Tuning a minibinder against a bacterial plasmid stabilization protein

The starting design is a 93-residue minibinder that lays a four-stranded sheet across a mostly helical patch of its target, a bacterial plasmid stabilization protein. Every structure and effect described here is computed rather than measured.

Target sequence: MTRRTRRATKDLEQLPDVLLAKAEALIERLQTEPALGKKLKGRLEGKRSLRLGRTHRIIYCVDPLVVLTIVPRKDAYR

Starting binder: MKLTASDVSLSEKPSKPEVTVLRVRVKGYELLTVVINRKGRLLFFLLLQDPRGDVEVLLSKRIRASEGERAVERILRELDRKFERAARRLLRQ

Predicted starting complex, target first:
């Protein structure tokens, strides 16, 4: 079972149904492929990002594997 | 490997979403059945995940938990048929 922060649990509960299902699929896969997401830089160094649909990202770390938060992809819409 | 109605939460008022996942890898792809009980709504998804992690919805269904075990079994049979078709297609690549 992949660990989730309290923030990530709350974020998942607020997702639309389809995005929640996709998120659960991706999180399940991280158990066997923790390096699937893209490495992040700068202030987020040490963390990784997976795309969740077209609108969100899953932010997580490895060693230990923890889902930290699910956030909107806001760069394109600012 | 497949899901039966006994694997699915039928709670009408779960305190938090209850999730069941069945995952099978086929030639670098993942086929997943995801069932979510969200406030007494049962959401059924058949998902195809490619090697990069991109997820496509192959089938989705929604019923109320109160519709009971027989309705769940019907949906799971449909999901199983579509799951097997998708798996056979992937194995032929």

Residues belong to the binder unless marked as the target's. In the middle of the interface, Val34, Ile36, Phe45 and Leu47 surround target Ala21. At one end, Arg38 and Arg41 form salt bridges with target Asp17; at the other, Gln49, Asp50 and Pro51 hydrogen-bond to target Arg29.

Q: Leu43, on strand 3, rests against target Asp17. In the model, does Leu43Ala tighten or loosen the complex?

A: It tightens the modelled complex greatly, and this design becomes the current lead. Ala43 still touches target Asp17, which Ile36 now reaches too. A branched, greasy leucine may be an awkward neighbour for that carboxylate.

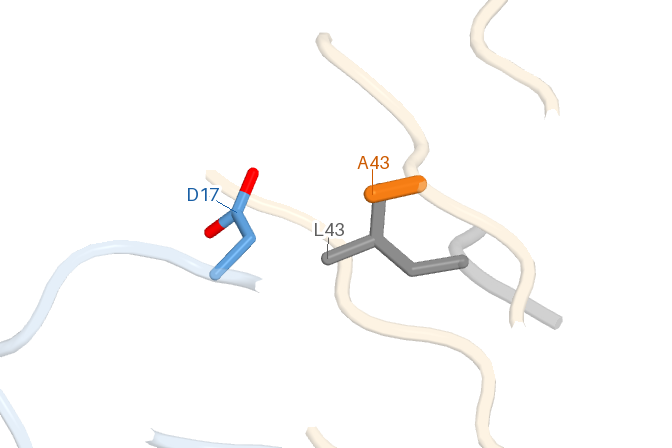
Leu43Ala beside target Asp17, with the old side chain gray, the new one orange and the target's residues blue. Throughout, dashed lines are the polar contacts of just the one model drawn; the text follows the consensus of the predictions, so the two can differ.

Q: Lys16 touches target Glu13, Arg52 and Gly53 graze target Arg29, and Arg62 pairs with target Asp17. What do Lys16Arg, Arg52Trp, Gly53Trp and Arg62Gln do to binding?

A: They weaken predicted binding sharply, leaving no reliable placement for the binder. Crowding by the tryptophans or removal of a positive charge near target Asp17 could be responsible.

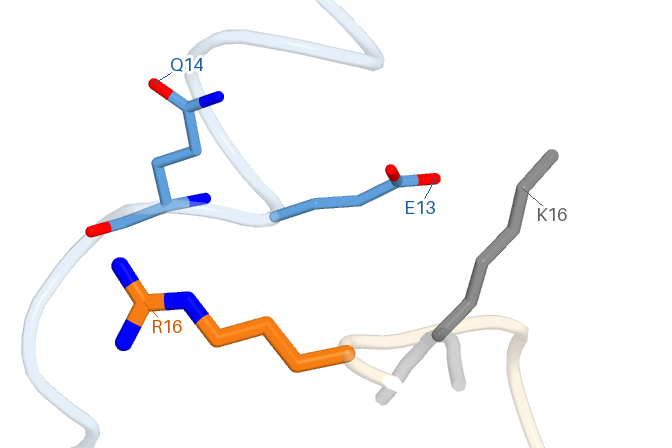
Lys16Arg, overlaid on the earlier design's pose, near target Glu13 and Gln14.

Q: Arg23 contacts target Glu28, Gln49 meets target Ala25, Pro51's backbone bonds to target Arg29, and Val57 skims target Val18 and Lys22. Is combining Arg23Tyr, Gln49Ile, Pro51Tyr and Val57Trp enhancing, neutral or detrimental?

A: Strongly detrimental to predicted affinity. Ile49 lies against target Ala25 and Arg29, and Trp57 against target Val18, Ala21 and Lys22, while Val55 loses target Leu26. Added bulk may unsettle the sheet's fit, though the contacts single out no culprit.

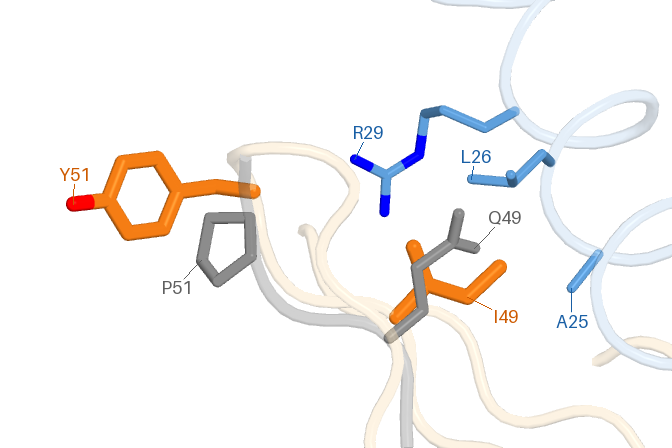
Gln49Ile and Pro51Tyr with target Ala25, Leu26 and Arg29.

Q: Arg23 leans on target Glu28, and loop residue Arg52 brushes target Arg29 and Leu36. Do Arg23Met and Arg52Glu make the association less stable?

A: No, computed stability is about the same, and the lead stands. Met23 only grazes target Glu28, as Glu52 does target Leu36, while Glu30 gains a salt bridge to target Arg29. Neither binder arginine seems essential here.

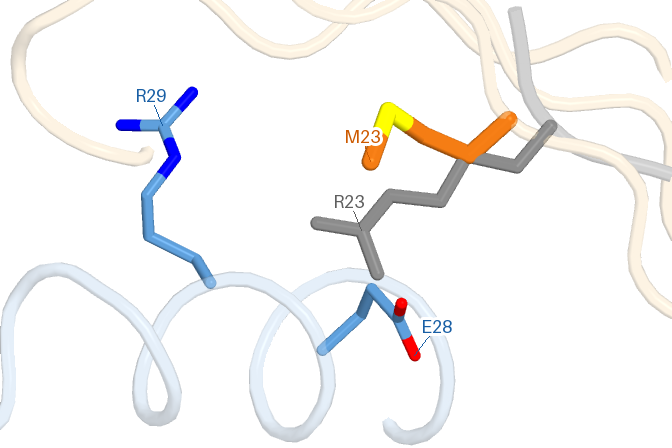
Arg23Met near target Glu28 and Arg29.

Q: Val34, Ile36 and Leu47 converge on target Ala21, with Arg23 over at target Glu28. In what direction, if any, would Arg23Tyr, Val34Phe, Ile36Tyr and Leu47Trp move binding?

A: Steeply downward in the prediction, which finds no dependable bound arrangement. A small alanine lets the target helix approach closely, so several large rings probably overfill the space.

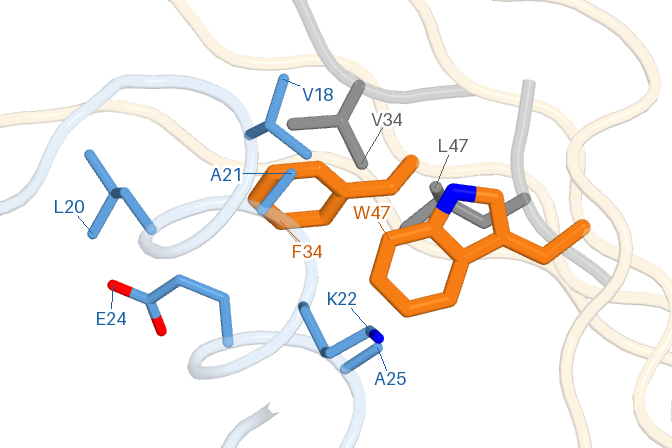
Leu47Trp and Val34Phe around target Ala21 and its helical neighbours.

Q: Arg38 and Arg62 both pair with target Asp17, and Arg38 also hydrogen-bonds to the backbone of target Glu13 and Leu15. Would a design with Arg38Glu and Arg62Lys bind better or worse than the current lead?

A: Far worse; predicted binding drops and the pose becomes uncertain. Lysine preserves the charge at 62, so the likelier cause is repulsion between Glu38 and target Asp17, although neither substitution is tested alone.

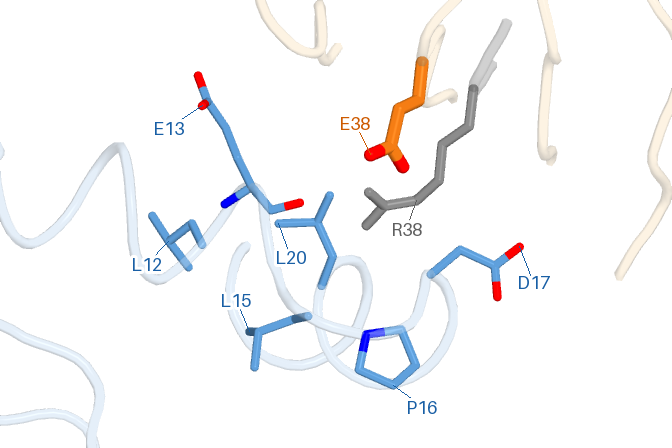
Arg38Glu with target Glu13, Leu15 and Asp17.

Q: Lys16 meets target Glu13, and Phe45, on strand 3, covers target Asp17, Val18 and Ala21. Do Lys16Ser and Phe45Ile tighten or loosen the complex?

A: Neither; the modelled complex is about as tight, and neither is kept. Both new residues retain those contacts, though Ile36 loses target Ala21. Position 45 apparently does not require an aromatic ring.

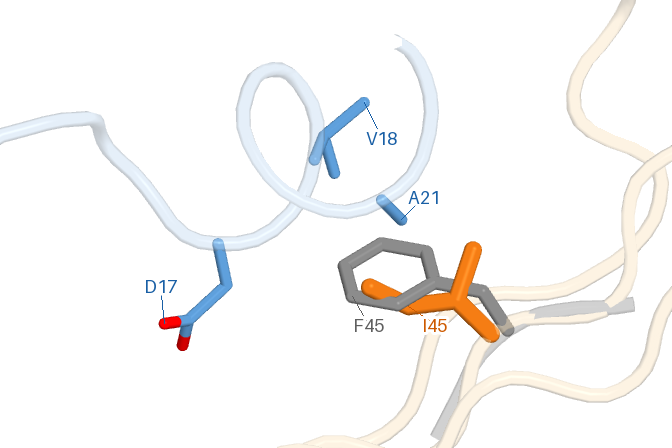
Phe45Ile over target Asp17, Val18 and Ala21.

Q: Arg23 contacts target Glu28, while Glu30, on strand 2, has no consistent target partner. What do Arg23Lys and Glu30Asp do to binding?

A: They strengthen predicted binding, and both enter the lead. Lys23 skims target Glu28 and Arg29, and Asp30 forms a salt bridge with the latter. That pairing may help, but Glu30 makes one in the Arg23Met design without an overall gain, so the explanation is incomplete.

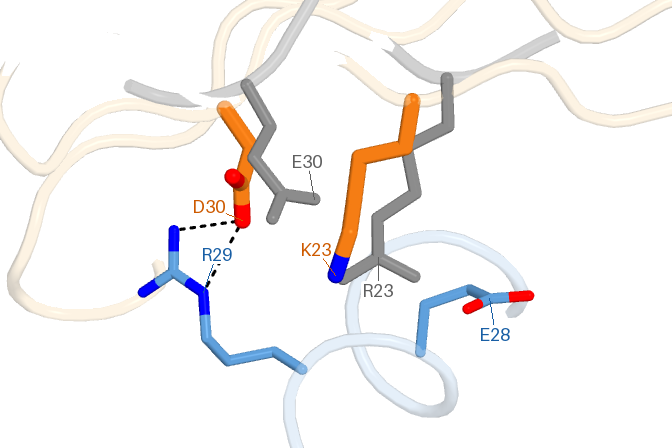
Arg23Lys and Glu30Asp beside target Glu28 and Arg29.

Q: Leu32, on strand 2, sits against target Ala25. Is Leu32Thr enhancing, neutral or detrimental?

A: Neutral for computed affinity, so the lead is unchanged. The smaller threonine still reaches target Ala25. Gln49 gains a hydrogen bond to target Arg29 while Asp30 loses its salt bridge, and these changes may offset each other.

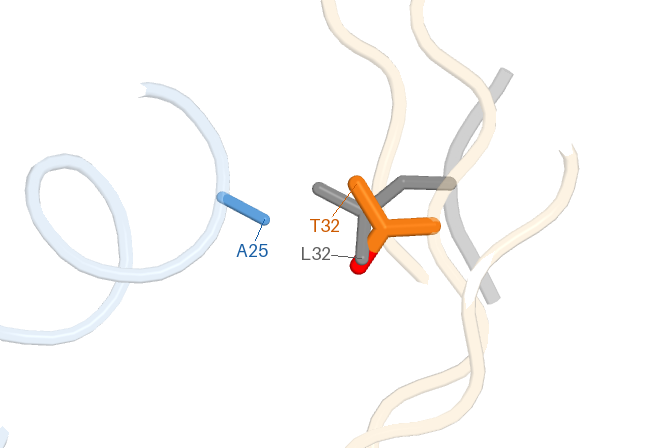
Leu32Thr next to target Ala25.

Q: Lys23 brushes target Glu28 and Arg29, Val24 makes no lasting contact, Leu32 touches target Ala25, and Gln49 meets target Ala25 and Arg29. Do Lys23Arg, Val24Arg, Leu32Thr and Gln49Val make the association less stable?

A: No, the predicted association becomes more stable, and all four carry forward. Arg23 lies along target Glu28 and Arg29, despite the latter's like charge, and hydrogen-bonds to target Thr32. Val49 keeps the packing and backbone bond to target Arg29, while Arg24 finds no steady partner. Since Leu32Thr alone is neutral, the gain probably depends on the other substitutions.

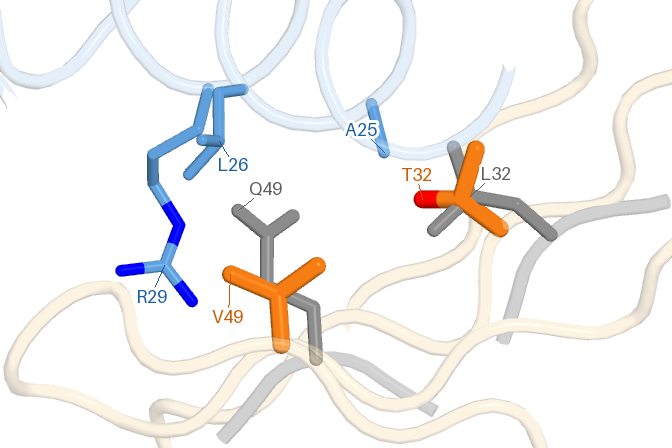
Gln49Val and Leu32Thr with target Ala25, Leu26 and Arg29.

Q: On strand 2, Ile36 covers target Asp17, Leu20 and Ala21, and Arg38 bonds to target Glu13, Leu15 and Asp17. Which way, if any, would Ile36Arg and Arg38Pro move binding?

A: Downward, as modelled. Arg36 retains only target Leu20, and Pro38 holds no steady contact. Lost hydrophobic packing may contribute, as may proline, which lacks the backbone hydrogen used in strand pairing.

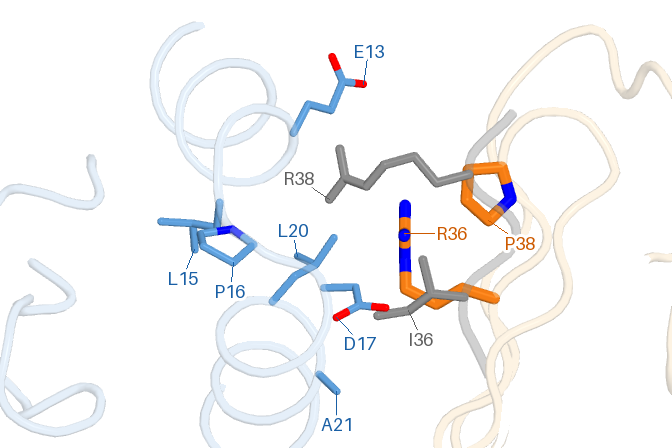
Ile36Arg and Arg38Pro near target Glu13, Asp17, Leu20 and Ala21.

Q: Val21, on strand 1, touches target Glu28, and Ala43 touches target Asp17. Would a design with Val21Leu and Ala43Arg bind better or worse than the current lead?

A: Neither; expected binding is about the same, and the lead stays. Leu21 additionally reaches target Glu24. Arg43 and Arg41 pair with target Asp17 as Arg62 lets go, suggesting an exchange of partners. Position 43 can apparently house a long side chain if it is flexible and positive.

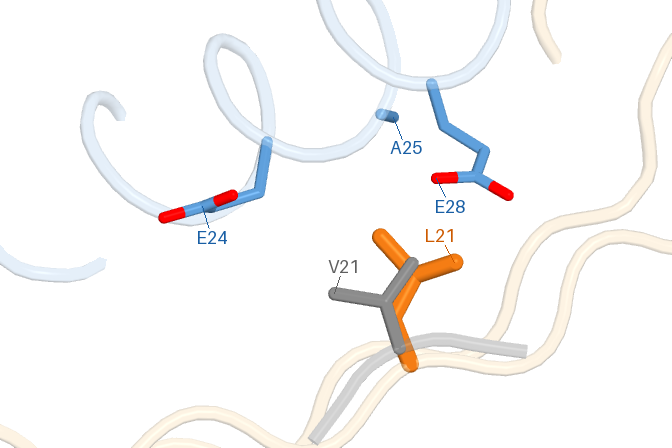
Val21Leu with target Glu24, Ala25 and Glu28.

Q: Ile36, Arg38 and Phe45 gather around target Asp17, and Val55, on strand 4, rests on target Lys22 and Leu26. Do Ile36Asp, Arg38His, Phe45Met and Val55Trp tighten or loosen the complex?

A: They loosen the modelled complex greatly, and no trustworthy pose remains. An acid beside target Asp17 and a bulky ring in valine's place are both plausible causes.

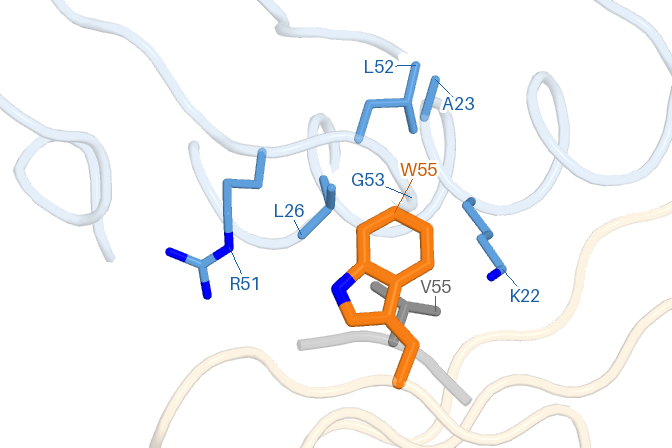
Val55Trp, overlaid on the earlier design's pose, near target Lys22, Leu26 and Arg51.

Q: Phe45 spans target Asp17, Val18 and Ala21, whereas Ile75, in the binder's helix, has no regular target contact. What do Phe45Tyr and Ile75Val do to binding?

A: Nothing notable; predicted binding holds steady, and neither is adopted. Tyr45 keeps the packing and adds a hydrogen bond to the backbone of target Val18, perhaps merely replacing one to water.

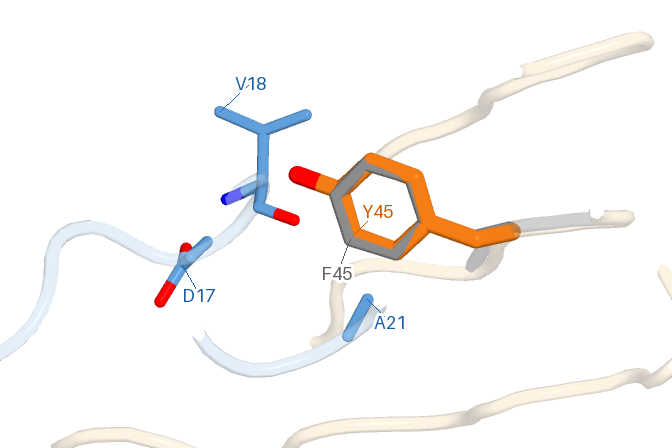
Phe45Tyr beside target Asp17, Val18 and Ala21.

Q: Lys16 contacts target Glu13, and Arg38 holds target Asp17 and the nearby target backbone. Are Lys16Ala and Arg38Ala together enhancing, neutral or detrimental?

A: Neutral in the prediction, leaving the lead in place. Ala16 just grazes target Glu13, and Ala38 loses the arginine's bonds. The losses in other designs altered at 38 therefore probably reflect what is introduced, there or elsewhere, more than the missing arginine.

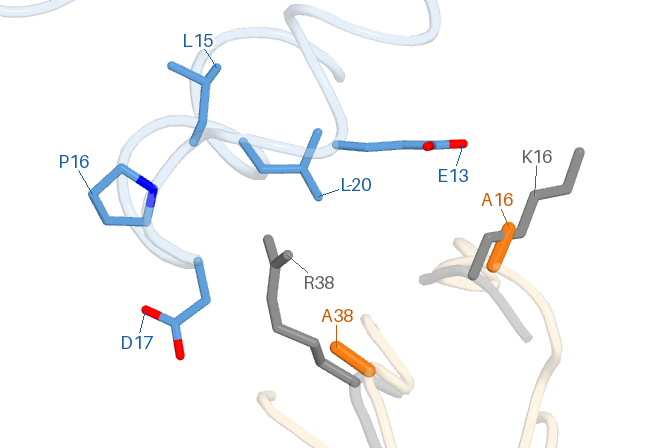
Arg38Ala and Lys16Ala with target Glu13, Leu15 and Asp17.

Q: Asp50, on strand 3, makes a backbone hydrogen bond to target Arg29. Does Asp50Asn make the association less stable?

A: No, modelled stability is about the same, and the lead keeps Asp50. Asn50 makes the same bond, which suggests that the backbone matters more here than the charge.

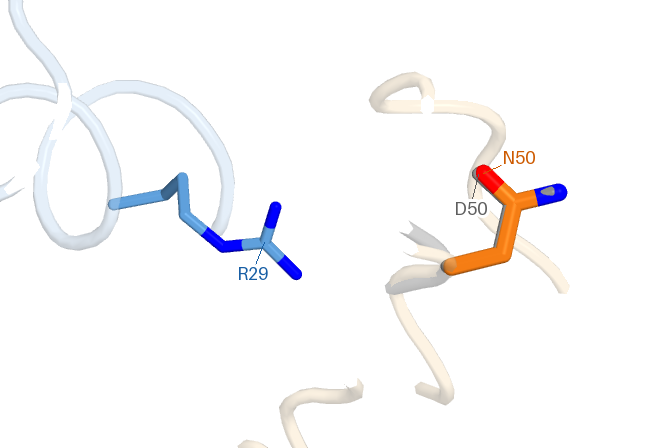
Asp50Asn next to target Arg29.

The best design overall carries Val24Arg, Glu30Asp, Leu32Thr, Leu43Ala and Gln49Val, with position 23 back at its original arginine. It is predicted to bind far better than the start, with a confidently modelled interface.

Final binder: MKLTASDVSLSEKPSKPEVTVLRRRVKGYDLTTVVINRKGRLAFFLLLVDPRGDVEVLLSKRIRASEGERAVERILRELDRKFERAARRLLRQ

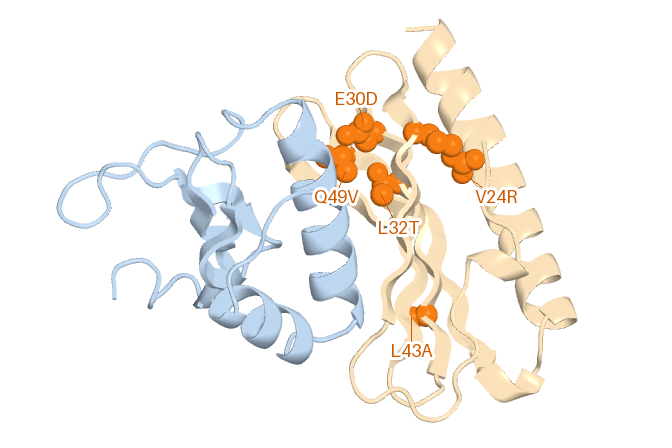
The whole final complex, with the target pale blue, the binder pale orange and side chains that differ from the start as orange spheres.

Against this target, the predictions favor a sheet of moderately sized hydrophobic residues: Val34, Ile36 and Leu47 around target Ala21, and Val55 against target Lys22 and Leu26. Position 45 accepts phenylalanine, isoleucine or tyrosine, and position 32 leucine or threonine. Near target Asp17, the clearest preference is for alanine over leucine at 43, with arginine also tolerated, and either arginine or alanine serves at 38. Around target Arg29, the favored combination is Arg23, Asp30 and Val49, with backbone hydrogen bonds from 49 and 50, though their separate contributions are unresolved.

The predictions disfavor acids at 36 or 38, arginine at 36 paired with proline at 38, and added large aromatics across the sheet or its edge. Each warning comes from substitutions made together, so it applies most firmly to those combinations.